# A minibinder for a chitin-binding type-2 domain-containing protein from Hypsibius exemplaris

Target sequence: MQGTVIVLATIFGVAYAGNVNGNQQPKLWDALSMLRGKTALTAEEIQAVVPNAVAGTDYPNLLVIPTPRTIQCDTNKPGFYADSSAQGRCQVYDRCDINGRLTSYLCPAATLFNQITLVCDWFFNVDCSQSSQFADYSNSRLYQGKDVVFLDTPPEGNQASSPTII

Starting binder sequence: MTIVEKFDAIKQKMLSKMQEQADSVTSENQEELKEELRSEMYREAKKVLSEEQAIDPLEMAQSYFPLFEVLVEQNE

Here is the predicted structure of the unmutated complex.
């Protein structure tokens, strides 16, 4: 698995690689924090956000899946892919099956595809610009035979907070 | 608790349930399992939500269905 991260310093010097080390996979809660891009909202903040959000402004309000789809499925990488382009804005997501067949989906209003949990989630939990780096993370858990893991145990000390995995 | 927080708790419950069932999903049982999840999500929403919901719980349940199809493909 390979991601894109600029690493400014390491134990043995400075690295300017444009990619995250491919063997490093964050645990579920760390990945969710990175995808959210901000501190998880408190109960009070969520209560204020939802009534004031404006469809089309604060989240996309697509009614149809844009066509043609531009993704090309790679049979070596089956799974789900948020459409983080300007057309899909992560409200659209695509599934590539093991035969390279493409199916596309549209999240309900006020939700975006969460590339980590592989289901739709509130728009404030998904920074769409961050989604593509997690495709290999989440999709690598699919097609592994028994004991698939969609959800890791939350980090100690944070399991009672307001986790936004949905 | 806000409607959003109640919904997040329901979603977490549904994902955990799917994780527990993942190894047993087949083409023969997937439609039954999808309906069980849809019914469970509706039932949980009725316990904690009132009228004028921001998100339709039945519509949200459908966002889980593609994952069942992947599990069938994986297990067969």

All structures and effects on binding described here are computed predictions, not measurements.

## Candidate 1

For binder changes A22L, L67W, V70T and E73N, the prediction is greatly reduced binding. No reliable complex emerges, so only the old contacts offer clues. On the binder's third helix, L67 and V70 share a hydrophobic patch around target F80 and L142, which bulky tryptophan may crowd and polar threonine may cover poorly. The starting design remains the current lead.

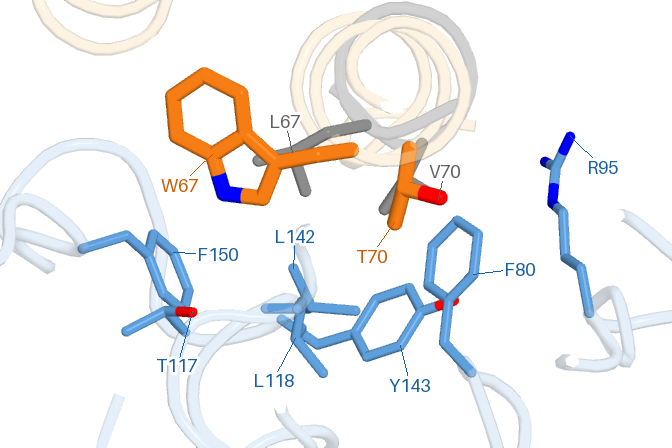
L67W and V70T near target F80, L142 and F150, with old side chains gray, new ones orange and target residues blue. These views use one predicted model apiece and draw its polar contacts as dashes; the discussion ignores those that don't recur across predictions.

## Candidate 2

If D8N, Q19I, E69N and Q74E are made, binding is expected to be compromised. The binder shifts, and its N69 only grazes target R95, where E69 forms a salt bridge. Binder I19 rests against target F150 but cannot reproduce glutamine's hydrogen bonds to the F150 and L151 backbone. Hydrogen bonds from binder positions 8 and 74 also disappear, suggesting a general loss of polar anchoring. The current lead stands.

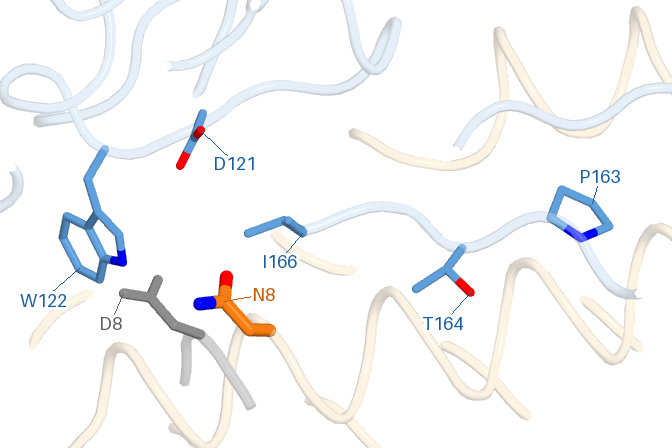
D8N beside target D121 and W122.

## Candidate 3

Introduced together, V4K, E5Y, D8N and E73R are a predicted setback for binding. On the binder's first helix, V4 nestles among target I46, V50, W122 and F124; lysine leaves this nonpolar site as the pose shifts. Binder R73 faces a like charge in target R95. New contacts from binder Y5 and N8 to target A160, W29 and I166 apparently fail to compensate, and the changes are dropped.

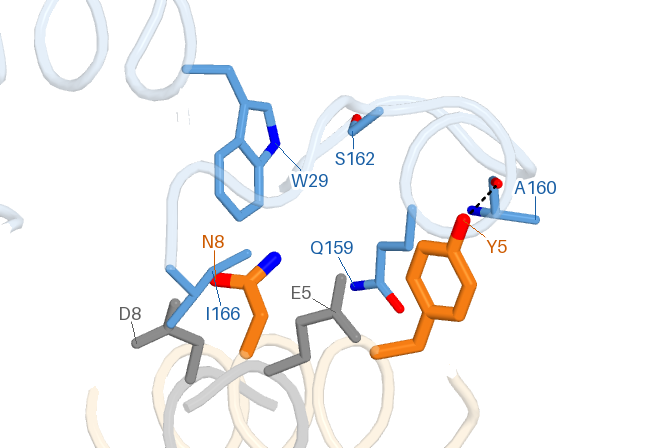
D8N and E5Y near target W29, A160 and I166, with the old binder superimposed on the new pose.

## Candidate 4

Put simply, E5G, M60N, P66L and E73Q are predicted to make the binder stick far less tightly. The candidate has no dependable placement and is set aside. In the current lead, M60 covers target P108, T111 and C120, while P66 lies against target F80 and Y105. Asparagine may be too short and polar for the first site, and leucine too large for the second.

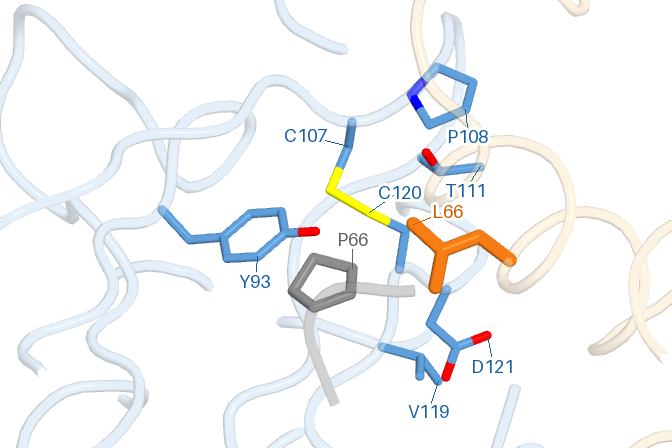
P66L overlaid on the earlier pose, with target Y93, P108 and C120.

## Candidate 5

The variant with L67F, E69V, E73D and Q74F is expected to bind much less avidly than the current lead, which stays. Its geometry is unresolved, but valine cannot keep the salt bridge to target R95, nor phenylalanine the hydrogen bond to the target G145 backbone. Aspartate preserves the charge of binder E73 yet may fall short of its hydrogen-bond partners, target Y143 and the I98 backbone.

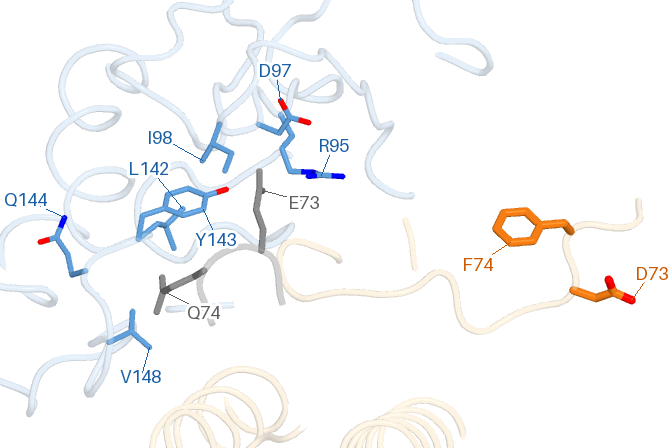
Q74F and E73D overlaid on the earlier pose, near target R95, I98 and Y143.

## Candidate 6

For E5R, Q12F, D23E and E73F, the predicted result is reduced binding. Binder F12 gains packing against target L151, but F73 finds no lasting partner to replace glutamate's hydrogen bonds. In the shifted pose, binder E23 lacks the bond to the target D147 backbone, and binder V4 leaves target V50 and W122. These losses plausibly outweigh the gain, and nothing is carried forward.

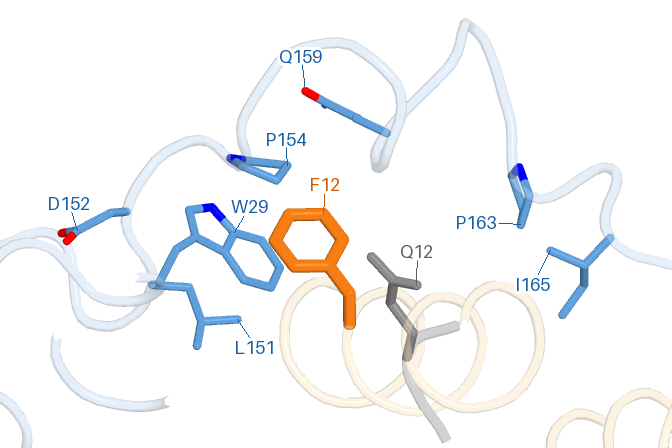
Q12F near target W29, L151 and P163.

## Candidate 7

If M18Y, Q19M, P66I and E73V are made, modelled binding is severely compromised. No trustworthy pose shows why. Binder Q19 and E73 both hydrogen-bond to backbone groups in target loops, a role that methionine and valine side chains cannot fill. Isoleucine may also fit target F80 and Y105 less neatly than the compact proline ring. The current lead is unchanged.

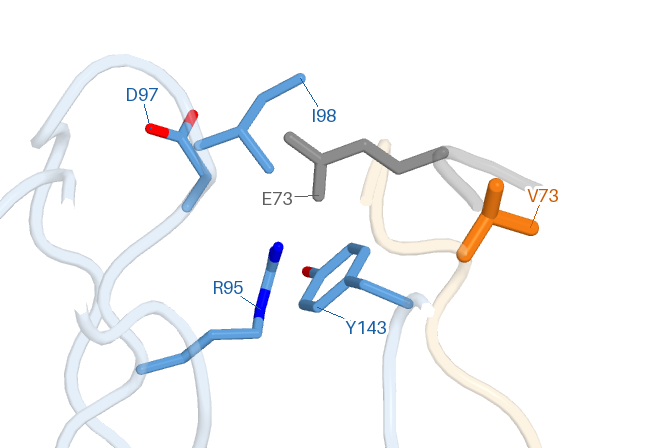
E73V overlaid on the earlier pose, beside target R95, D97, I98 and Y143.

## Candidate 8

Introduced into this binder, K11Y, Q19M, Y64N and E73R are a large predicted setback and are not kept. Without a reliable complex, the explanation is tentative. Y64N removes the ring that rests on target V119, E73R reverses a charge near target R95, and Q19M again gives up hydrogen bonds to the target backbone.

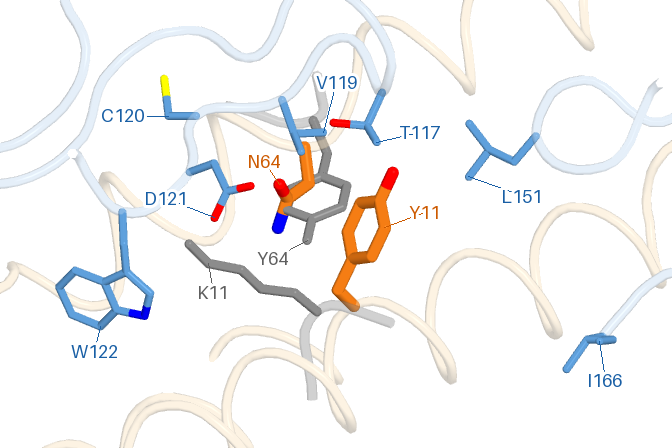
K11Y and Y64N near target V119, D121 and W122.

## Candidate 9

In short, F7M, Q12S, I55K and Y64W are predicted to make the binder stick more tightly. Binder W64 keeps tyrosine's packing against target V119 and adds a hydrogen bond to the target C120 backbone; its indole offers both a broad face and an NH donor. Where binder F7 only brushes target W122, flexible M7 settles against it and forms a hydrogen bond through its own backbone.

Neither S12 nor K55 of the binder holds a steady contact, so isoleucine's packing against target T111 and W122 is lost. The gains at binder positions 7 and 64 may explain the result, although neither is tested alone. This candidate becomes the current lead, with all four changes.

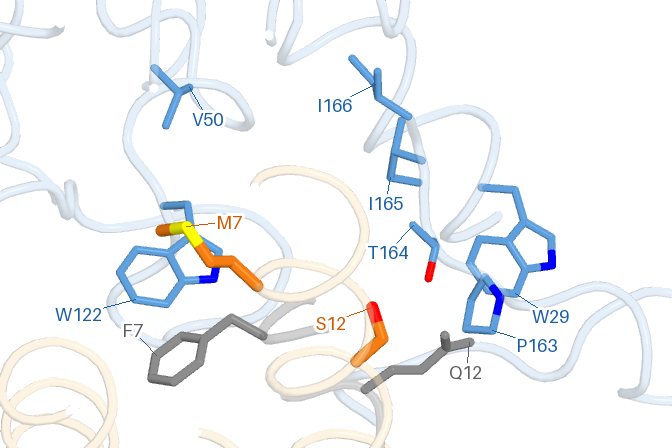
Q12S and F7M near target W29, V50 and W122.

## Candidate 10

The variant with E5Q, M7R, K11E and L67F is predicted to bind far less avidly than the current lead. It cannot be placed with confidence and is discarded. In the lead, K11 forms a salt bridge with target D121, which glutamate would probably repel. M7R puts a charge where methionine meets target W122, and L67F may crowd target F150.

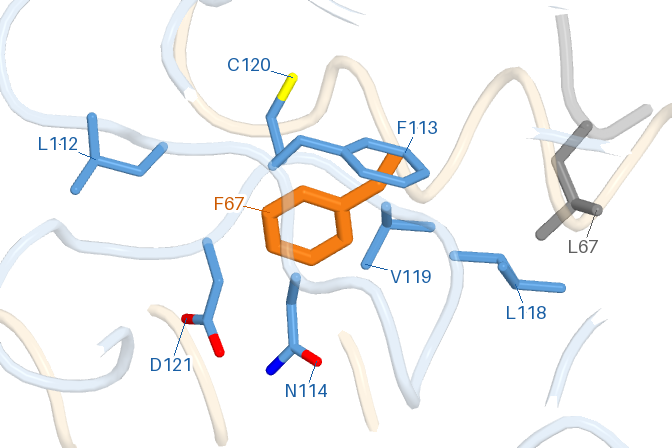
L67F overlaid on the earlier pose, with target L118, V119 and C120.

## Candidate 11

For D56Q, P57V, E59M and Q74A, the prediction is enhanced binding. All lie on the binder's third helix and keep their partners: Q56 and V57 meet target W122, M59 meets target P108, and A74 meets target Y143. Elsewhere, binder T2 and E73 gain hydrogen bonds to target Q47 and the I98 backbone, respectively.

The local contacts do not explain the improvement. Neutral side chains may suit these largely nonpolar rings better than acids do, and replacing proline may steady the helix. All four changes pass into the current lead.

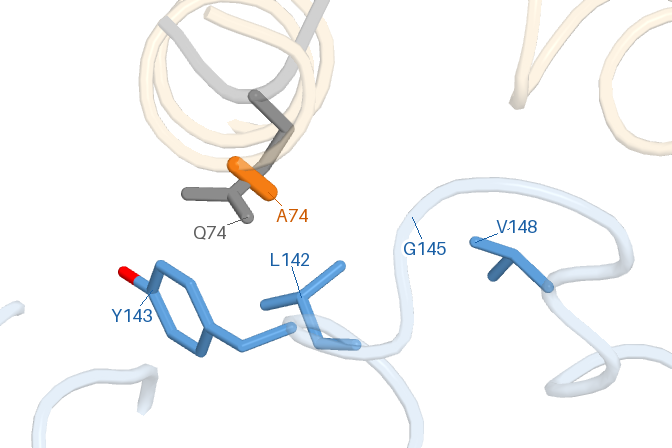
Q74A beside target Y143 and G145.

## Candidate 12

If D8N, L67S, V70Q and L71I are made, binding is expected to suffer greatly. The contacts alone would not suggest this: binder S67 gains a hydrogen bond to the target L118 backbone, and binder Q70 bonds to target R95 and Y143, although binder E73 loses its bond to target I98. Burying polar groups around target F80 may cost more in lost hydration than the new bonds return. The current lead holds.

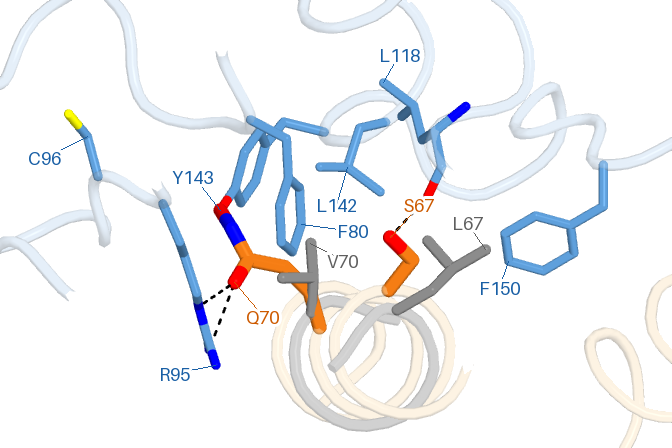
V70Q and L67S among target F80, R95, L118 and Y143.

## Candidate 13

Introduced together, K11H, Q19L, D23T and V70M are a major setback for computed binding. Binder H11 lacks lysine's salt bridge to target D121. Binder M70, longer than valine, reaches target P78 and G79 but leaves L142. The pose shifts, and the first helix loses hydrogen bonds to target W122 and N125, suggesting that wider local packing cannot make up for poorer seating overall. None of the changes is retained.

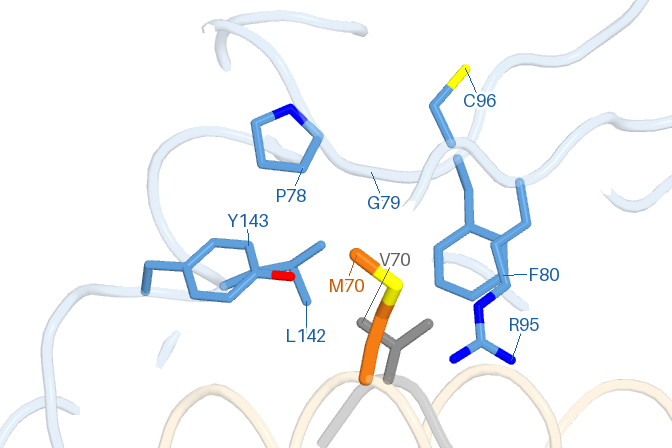
V70M near target P78, G79, F80 and Y143.

## Candidate 14

Put simply, M1T, T2S, E5V and K11L are predicted to make the binder hold on much less tightly. Binder L11 lies against target W122 but cannot pair with D121, and binder S2 loses threonine's hydrogen bond to target Q47. The pose again shifts, breaking the bond from the binder M7 backbone to target W122. The resemblance to candidate 13 suggests that lysine helps position the first helix. The current lead remains.

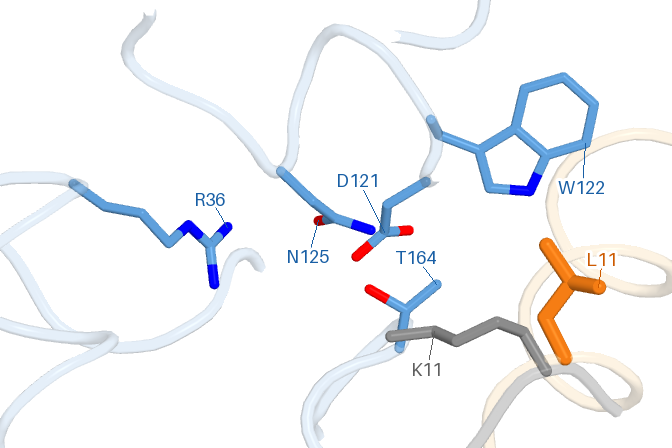
K11L near target R36, D121 and W122.

## Candidate 15

The variant with M1N, Q19W, D23W and E73W is expected to bind less avidly than the current lead and is not adopted. Binder W19 and W23 spread over the target loop from K146 to F150. Binder W73 still touches target I98 and Y143 but forfeits the hydrogen bonds to them and the salt bridge to target R95. Binder L67 and L71 also lose target F150, so the added bulk may displace useful contacts.

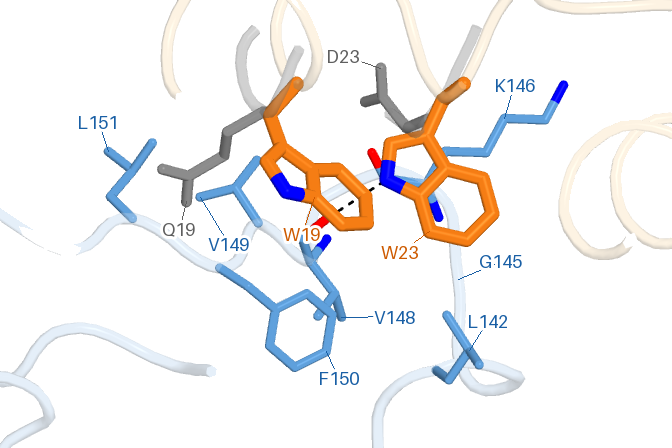
Q19W and D23W beside target K146, V148, V149 and F150.

## Candidate 16

For M7L, M18S, V70R and E73W, the predicted result is sharply reduced binding. No credible pose is available. Binder V70 sits among target F80, R95, L142 and Y143, where arginine would add bulk and positive charge just as E73W removes the acid that pairs with R95. The current lead is kept.

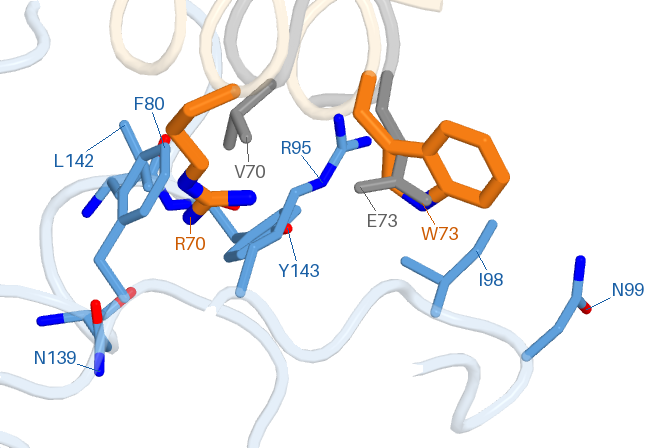
V70R and E73W overlaid on the earlier pose, near target F80, R95 and Y143.

## The resulting design

Candidate 11 is the best overall and is predicted to bind far better than the starting design. It carries F7M, Q12S, I55K, D56Q, P57V, E59M, Y64W and Q74A.

Final binder sequence: MTIVEKMDAIKSKMLSKMQEQADSVTSENQEELKEELRSEMYREAKKVLSEEQAKQVLMMAQSWFPLFEVLVEANE

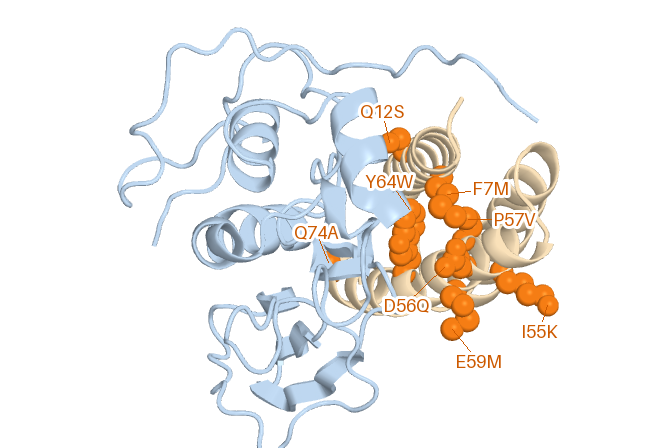
The whole final complex, with the target pale blue, the binder pale orange and side chains that differ from the start as orange spheres.

## What this target wants from a binder

Every candidate combines several changes, so preferences at single positions are inferences.

Around the target strand from V119 to W122, the predictions favor nonpolar packing with well-placed polar partners. The binder supplies methionine at 7 and 60, tryptophan at 64 with its bond to the target backbone, and uncharged residues at 56 and 57. Nearby, binder M59 covers target P108, and binder V4 fits among target I46, V50 and F124. Lysine is favored at binder position 11, opposite target D121; every candidate replacing it fares far worse.

Across the target's F80, L142 and F150 patch, the predictions favor modestly sized nonpolar side chains: binder P66, L67 and V70. Larger, polar or charged replacements all accompany steep predicted losses, even when they add contacts.

At the edge of that patch, the predictions favor glutamates at binder positions 69 and 73, which pair with target R95. Binder E73 also bonds to target Y143 and the I98 backbone. Neither it nor binder D8 should be removed merely for lying near a target acid, since no candidate that does so improves. The predictions likewise discourage trading binder Q19 for a hydrophobic residue, or giving up a salt bridge for extra bulk.